The target was a response regulator receiver domain-containing protein from Albimonas.

Target sequence: MTPIPLIALVDDDAPFLRAMESLMRALGWRAEGFSSAEGFLGSTARTEAACIVSDVQMPGMGGMELMRRLAAEGGGAPVILVTARTEARLDEEARAGGALCLLRKPVEPQALIDCVSRALDAA

Starting nanobody, numbered sequentially along the chain: QVQLVESGGGLVQAGGSLRLSCAASRRDSIILRMAWFRQAPGKEREFVAKIFWYSGYTTYGDSVKGRFTISRDKGKNTVYLQMDSLKPEDTAVYYCAAPAVSTGKSVFDLEEYWGQGTQVTVSS

Co-folded model of the target and the binder:
């Protein structure tokens, strides 16, 4: 039996972060929320997480920079980006940066579930 | 909106087997996991087994571990409880329960839905 995977959730919107944590736990996964990219990077979840869900725009380090930083480390977990921005070119930027998915807020629960499931299958 | 309908209960001799089914119908909702609980007369409701819908992970109550098996058929939106080596102590009303989240806006409100229950009676 493999260990239950950890989903790291990074978003400065506390109510949304809590909702994502609850959803992941209701799906049977472990979840740990971080209010900043810096908090995530300073934690053991940086190496433990099987999947990272991050907001694109946050105070300090944003999600694109977080993803780029993790890619530079060589072999980080799959990254799913979430954004309230509407610019169509963000899809290509996210893909070019290595994101598994880019999801637009308000996030549809099925879309998030599908992306996380794909991330866990790829890991 | 989720509706759960249990079936498969009945009378069986000790040592026998039964298979319970919980069929789910849903509108604008995503089922996250399904679970079986049971309640014998005069006793508190007891957790029996659960299965997480997407991952397939299962857990069992200590009193049924090794004798009961939970499984799912995603195509039929149905969960099964295979009950083997039945004992008189397994006599109870068995309930199916499922937490679900509504689709639409990104409001992740979880609501738990319950079936009406199905009677299992194990004679000695």
């Amino acid at each position: 039996m493999t260990p239950i995977p950890l989903i790291a959730l990074v978003d400065d919107d506390a109510p949304f972060l809590r909702a994502m944590e609850s959803l992941m736990r209701a799906l049977g996964w472990r979840a740990e929320g971080f209010s900043s990219a810096e908090g995530f990077l300073g934690s053991t979840a940086r190496t433990e997480a099987a999947c990272i869900v991050s907001d694109v725009q946050m105070p300090g380090m944003g999600g694109m920079e977080l993803m780029r930083r993790l890619a530079a480390e060589g072999g980080g977990a799959p990254v799913i980006l979430v954004t309230a921005r509407t610019e169509a070119r963000l899809d290509e930027e996210a893909r070019a940066g290595g994101a598994l998915c880019l999801l637009r807020k308000p996030v549809e629960p099925q879309a998030l579930i599908d992306c996380v499931s794909r991330a866990l299958d790829a890991a | 909106q989720v509706q759960l309908v249990e079936s498969g209960g009945g009378l069986v001799q000790a040592g026998g087997s039964l298979r319970l089914s919980c069929a789910a119908s849903r509108r604008d909702s995503i089922i996250l996991r399904m679970a079986w609980f049971r309640q014998a007369p005069g006793k508190e409701r007891e957790f029996v087994a659960k299965i997480f819908w997407y991952s397939g992970y299962t857990t069992y109550g200590d009193s049924v571990k090794g004798r009961f098996t939970i499984s799912r058929d995603k195509g039929k939106n149905t969960v099964y409880l295979q009950m083997d080596s039945l004992k008189p102590e397994d006599t109870a009303v068995y309930y199916c329960a499922a937490p679900a989240v509504s689709t639409g806006k990104s409001v992740f409100d979880l609501e738990e839905y319950w079936g009406q229950g199905t009677q299992v009676t194990v004679s000695s």

All structures and binding outcomes here were computed rather than measured, so experiments might tell a different story.

The first mutant was Y57G/V101Y, and its predicted change in binding was a decrease. In the parent sequence, Y57 in the binder's CDR2 lay against target I4, while V101 in CDR3 rested on target P109. The model could not place the mutant reliably, leaving no new contacts to inspect. Glycine removed a side chain at one site and tyrosine added bulk at the other, and either could have been responsible.

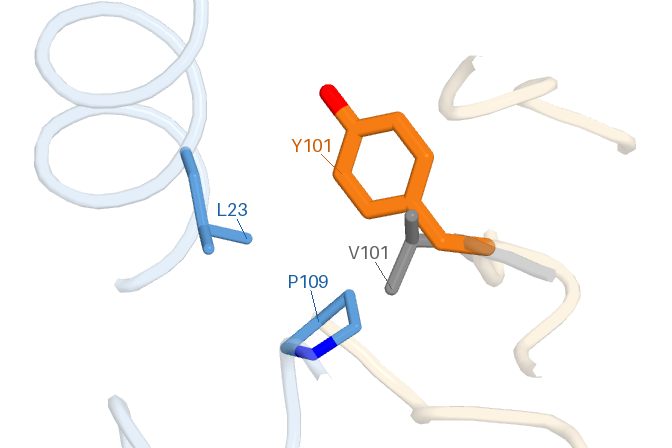
V101Y beside target L23 and P109, with the old side chain in gray, the new one in orange and target residues in blue. Each close-up shows one of several predicted models, with close polar atoms joined by dashes; the text goes by what most predictions agree on, which may be fewer bonds.

With G104E/S106M, binding was expected to fall relative to the parent sequence. Both edits lay in CDR3, where the backbone of G104 had hydrogen-bonded to target E108 and S106 had contacted target P106. No dependable binding arrangement emerged. A glutamate at 104 may have been repelled by target E108, or the loop may have needed glycine's flexibility, but the pair did not separate these effects from that of the methionine.

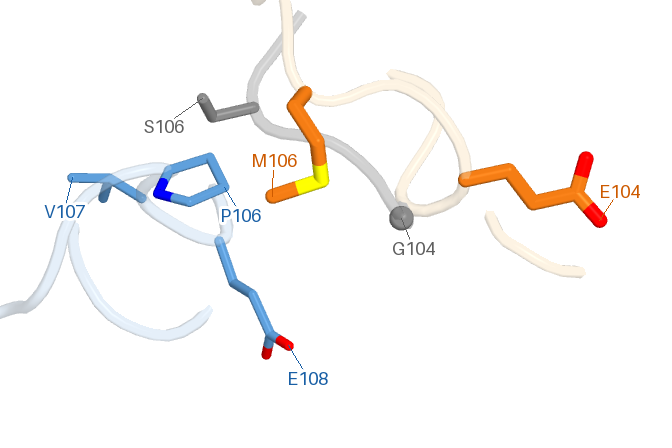
G104E and S106M with target P106, V107 and E108.

The predicted affinity of Y54R/G104L trailed that of the parent sequence. Y54 in CDR2 had covered target L27 and I113 and hydrogen-bonded to target Q110, a mixed role suited to an aromatic ring with a hydroxyl group. The mutant's position on the target was uncertain. Arginine might have fitted those hydrophobic neighbors poorly, and leucine might have disturbed the backbone bond from binder position 104 to target E108.

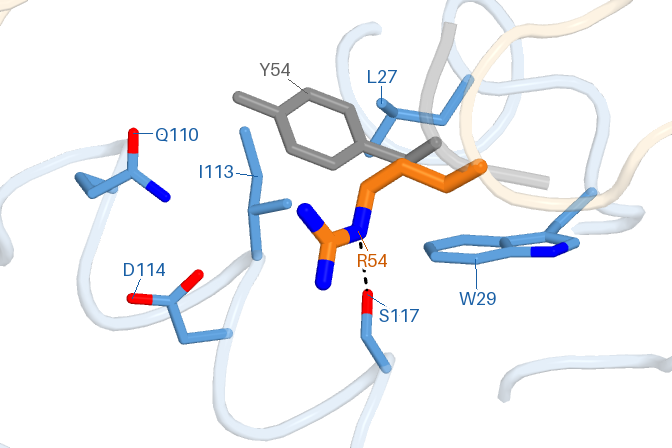
Y54R with target L27, W29, Q110, I113, D114 and S117.

Against the parent sequence, L32D/L110Y lost on predicted affinity. L32 in CDR1 had nestled against target L23, A26 and L27, the nonpolar face of a helix, and L110 in CDR3 had also reached target A26. The model found no convincing complex. Burying an aspartate there would mean stripping water from a charge with little in return, although the larger tyrosine could also have contributed.

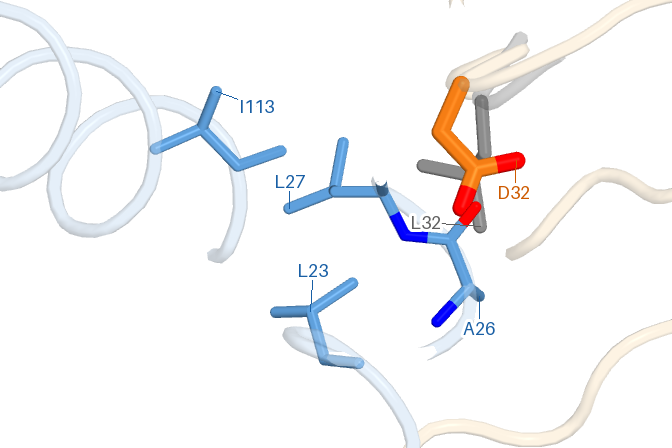
L32D laid onto the parent's pose, with target L23, A26, L27 and I113.

For S106G/F108N, the computed effect was weaker binding. F108 in CDR3 had filled a hydrophobic pocket lined by target F16, A19, M20, L23, V107, P109 and L112. The mutant could not be positioned with confidence. A small, polar asparagine would probably leave much of that pocket empty, though the accompanying glycine also removed the binder side chain next to target P106.

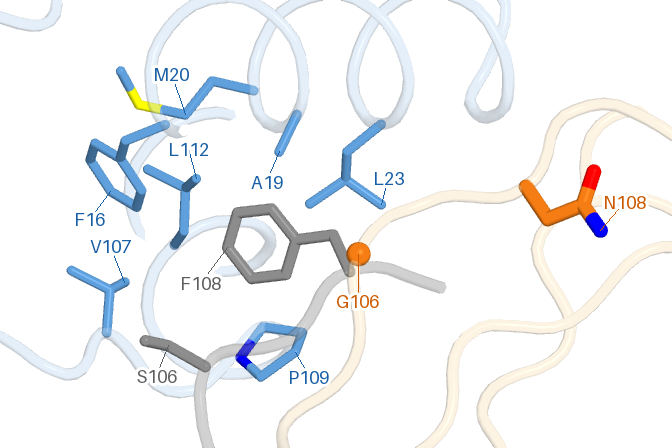
F108N and S106G laid onto the parent's pose, with target F16, A19, M20, L23, V107, P109 and L112.

The F108K/L110G mutant was expected to bind less well than the parent sequence, and its placement was also unresolved. Lysine offered a charged tip to the pocket that had held the binder's phenylalanine, while glycine removed the leucine that had met target A26. Both mutants lacking F108 were consistent with a need for a large nonpolar group there, but neither changed it alone.

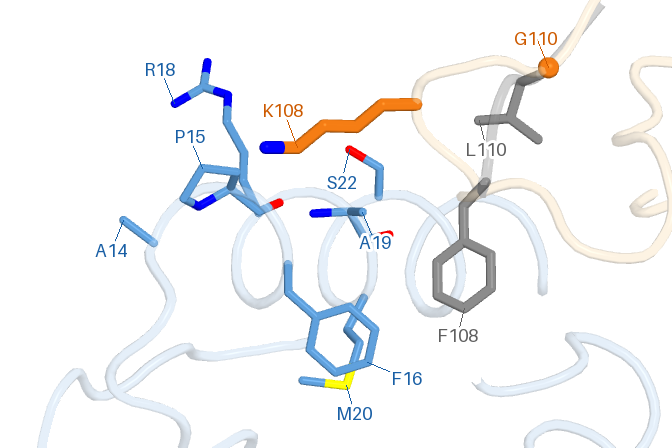
F108K and L110G laid onto the parent's pose, with target A14, P15, F16, R18, A19, M20 and S22.

The modelled affinity of F52V/S106K fell short of the parent's. F52 in CDR2 had spread over target A26, L27 and G28, where the helix gives way to a loop. No trustworthy structure of the complex was obtained. Valine may have been too short to cover that surface, but the lysine introduced near target P106 remained another possible cause.

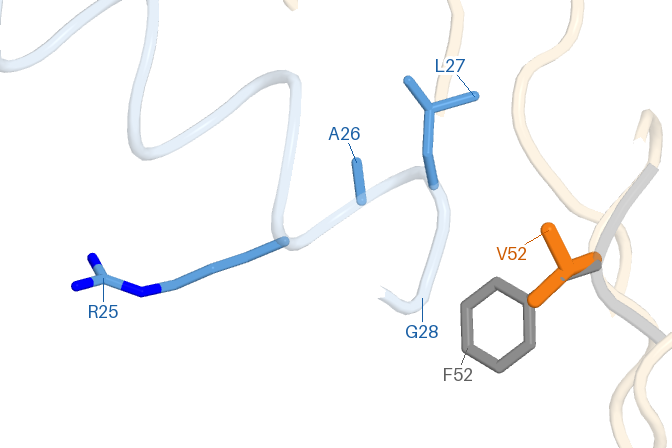
F52V with target R25, A26, L27 and G28.

R33Q beat the parent sequence on predicted affinity by a wide margin. In CDR1, both the old arginine and the new glutamine hydrogen-bonded to the backbone of target A26, and binder L110 gained a contact with target S22. Glutamine may have supplied the same bond with less bulk and without bringing a positive charge close to target R25. That was only an inference, since the small change in contacts did not account for so large a gain. R33Q became part of the parent sequence.

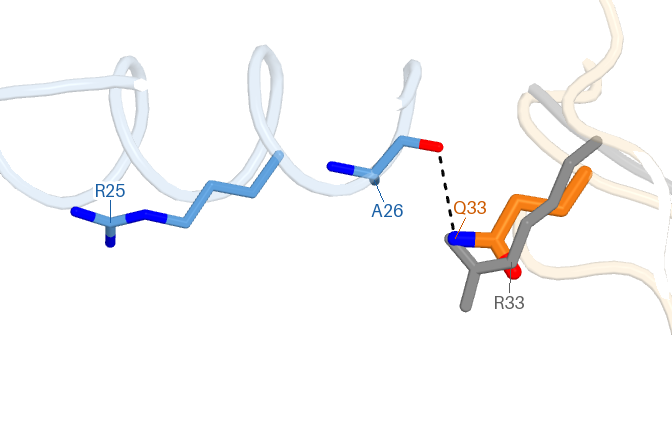
R33Q with target R25 and A26.

The predicted effect of Y54N/S106N was a drop in binding. Binder N54 only grazed target L27, giving up the tyrosine's contact with target I113 and its hydrogen bond to target Q110. Binder N106 lost the serine's light touch on target P106, and the backbone bond from binder G104 to target E108 also disappeared. The shorter side chain at 54 seemed unable to span the hydrophobic surface, but both CDR2 and CDR3 had lost contacts, so the cost could not be assigned to one edit.

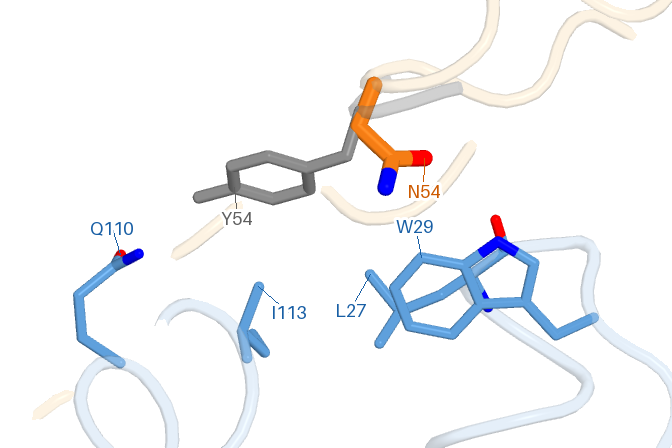
Y54N with target L27, W29, Q110 and I113.

With I30R, binding was expected to fall far below that of the parent sequence. I30 in CDR1 had sat against target P109 and Q110 at the start of a helix, and the arginine mutant had no reliable placement. This single edit suggested that a compact, nonpolar side chain suited the site much better than a long, charged one.

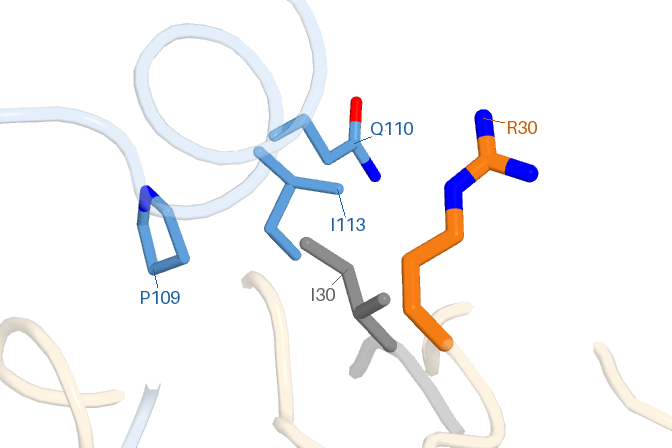
I30R with target P109, Q110 and I113.

The predicted affinity of L32K lagged far behind the parent's. The leucine's contacts with target L23, A26 and L27 gave way to a complex the model could not settle. Here position 32 was tested alone. Together with the earlier aspartate mutant, the result suggested that this nonpolar patch tolerated neither sign of charge.

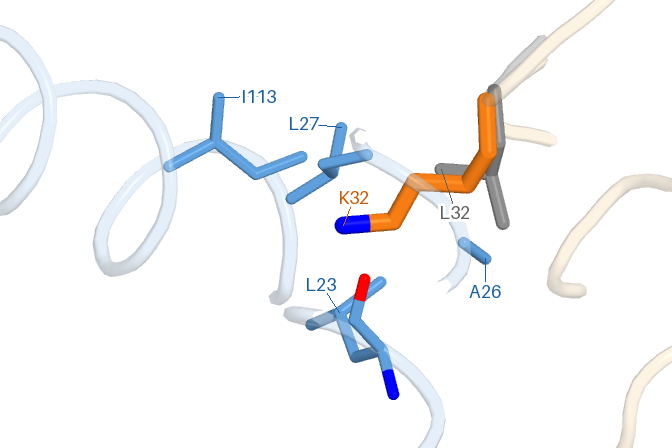
L32K laid onto the parent's pose, with target L23, A26, L27 and I113.

Against the parent sequence, Y57R/S102A won on predicted affinity. By this stage, binder Y57 no longer held a consistent contact with the target. R57 reached target I4 and hydrogen-bonded to the backbone of target G28, a plausible role for a long side chain with a hydrogen-donating tip. In CDR3, A102 brushed target P109 just as serine had. The contacts pointed toward the arginine, although it was not tested alone, and both edits were carried forward.

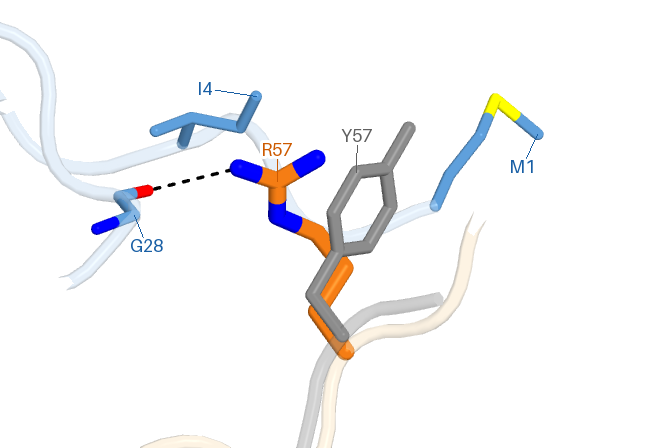
Y57R with target M1, I4 and G28.

For K105D/S106T, the computed change in binding was an increase. In CDR3, K105 had made no lasting contact, whereas D105 lightly touched target P109. Binder S106 had only skimmed target P106, but T106 settled along target P106, V107 and E108, perhaps helped by its extra methyl group. The gain came despite the loss of binder V101's contact with target L23 and of G104's backbone bond to target E108, so that bond appeared dispensable in this setting. Both edits were kept, with their separate contributions unknown.

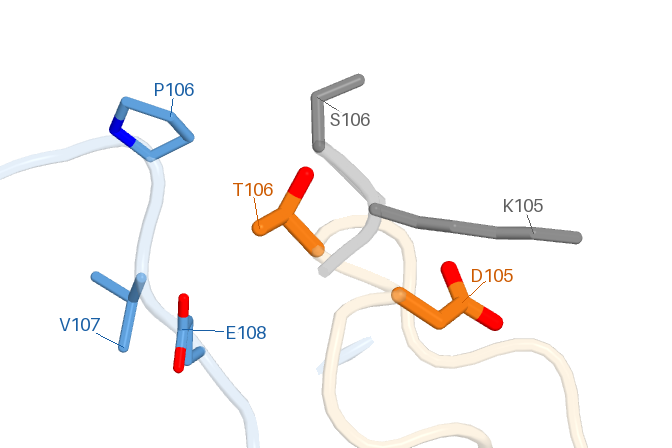
K105D and S106T with target P106, V107 and E108.

The S55I/D109R mutant was expected to bind more tightly than the parent sequence. In CDR2, S55 had made only glancing contact with target L27, while I55 lay against target G28 and W29, plausibly adding nonpolar contact along that loop. Position 109 in the binder's CDR3 had no persistent target contact as either aspartate or arginine, though the charge reversal could have acted indirectly. Both edits joined the parent sequence.

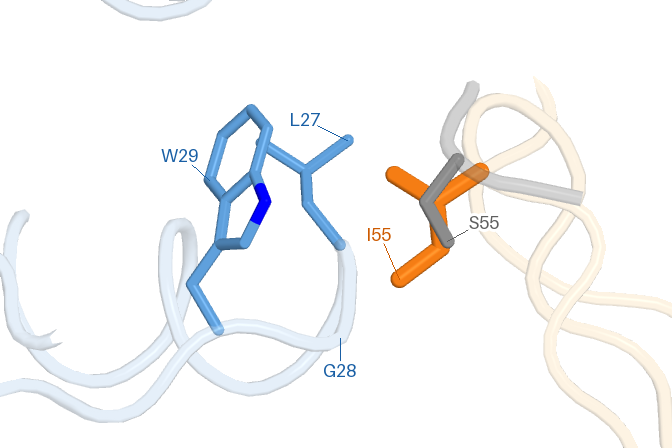
S55I with target L27, G28 and W29.

The modelled affinity of P99L exceeded the parent's. P99 in CDR3 had not engaged the target steadily, and L99 only just reached target A26. So faint a contact explained little, and removing proline's backbone constraint may have helped the loop settle. The edit was retained.

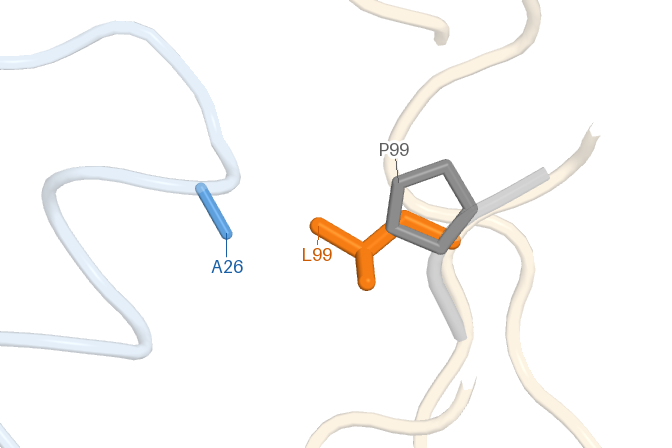
P99L with target A26.

T106M roughly tied with the parent sequence on predicted affinity. Binder M106 kept the contacts with target P106 and E108 but lost the one with target V107. The site evidently had room for a longer side chain without rewarding it, which also cautioned against blaming methionine for the earlier G104E/S106M result. The parent kept its threonine.

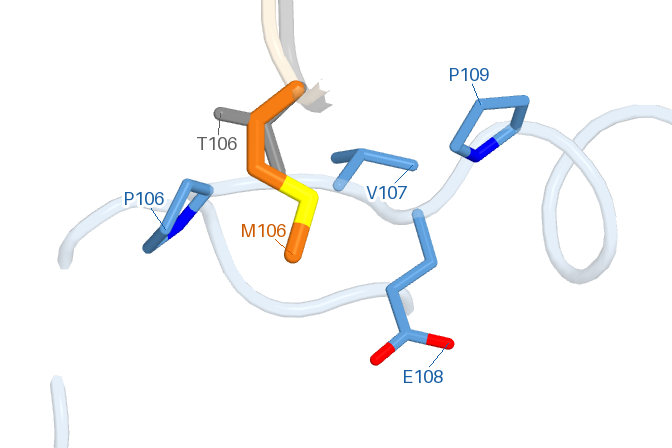
T106M with target P106, V107, E108 and P109.

The best design overall carried R33Q/S55I/Y57R/P99L/S102A/K105D/S106T/D109R. It was predicted to bind far better than the starting nanobody, with a confidently modelled interface.

Final sequence: QVQLVESGGGLVQAGGSLRLSCAASRRDSIILQMAWFRQAPGKEREFVAKIFWYIGRTTYGDSVKGRFTISRDKGKNTVYLQMDSLKPEDTAVYYCAALAVATGDTVFRLEEYWGQGTQVTVSS

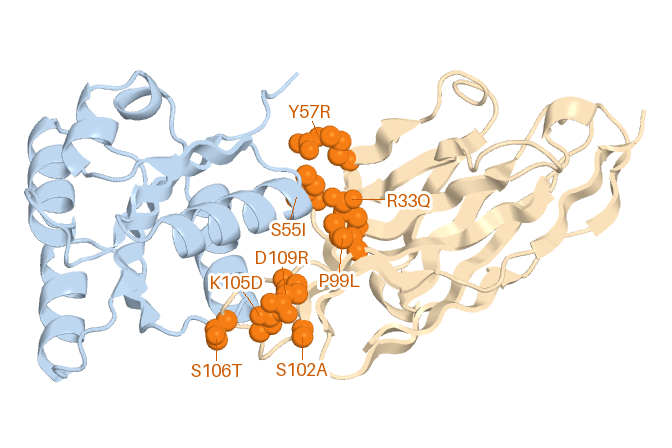
The whole final complex, with the target in pale blue, the binder in pale orange and side chains that differ from the start as orange spheres.

Taken together, the predictions favored a binder that covered the target's hydrophobic helical surface. Binder F108 filled the pocket between target F16, A19, M20, L23, V107, P109 and L112, while binder L32 covered target L23, A26 and L27, and binder I30 met target P109 and Q110. Aromatic binder residues F52 and Y54 extended that cover over target A26 to G28 and I113, with binder V101 on target P109 and binder L110 on target S22.

Around this core, the predictions favored hydrogen bonds to the target's backbone, from a neutral glutamine at binder 33 to target A26 and from an arginine at binder 57 to target G28. The preferred designs also had isoleucine at binder 55 against target G28 and W29, leucine in place of proline at binder 99, and threonine or methionine at binder 106 along the target's P106 to E108 loop. The clearest things to avoid were arginine at binder 30 and lysine at binder 32. Smaller or charged replacements for the binder's aromatics at 52, 54 and 108, and larger residues at 104, were also disfavored, though that evidence came only from paired edits.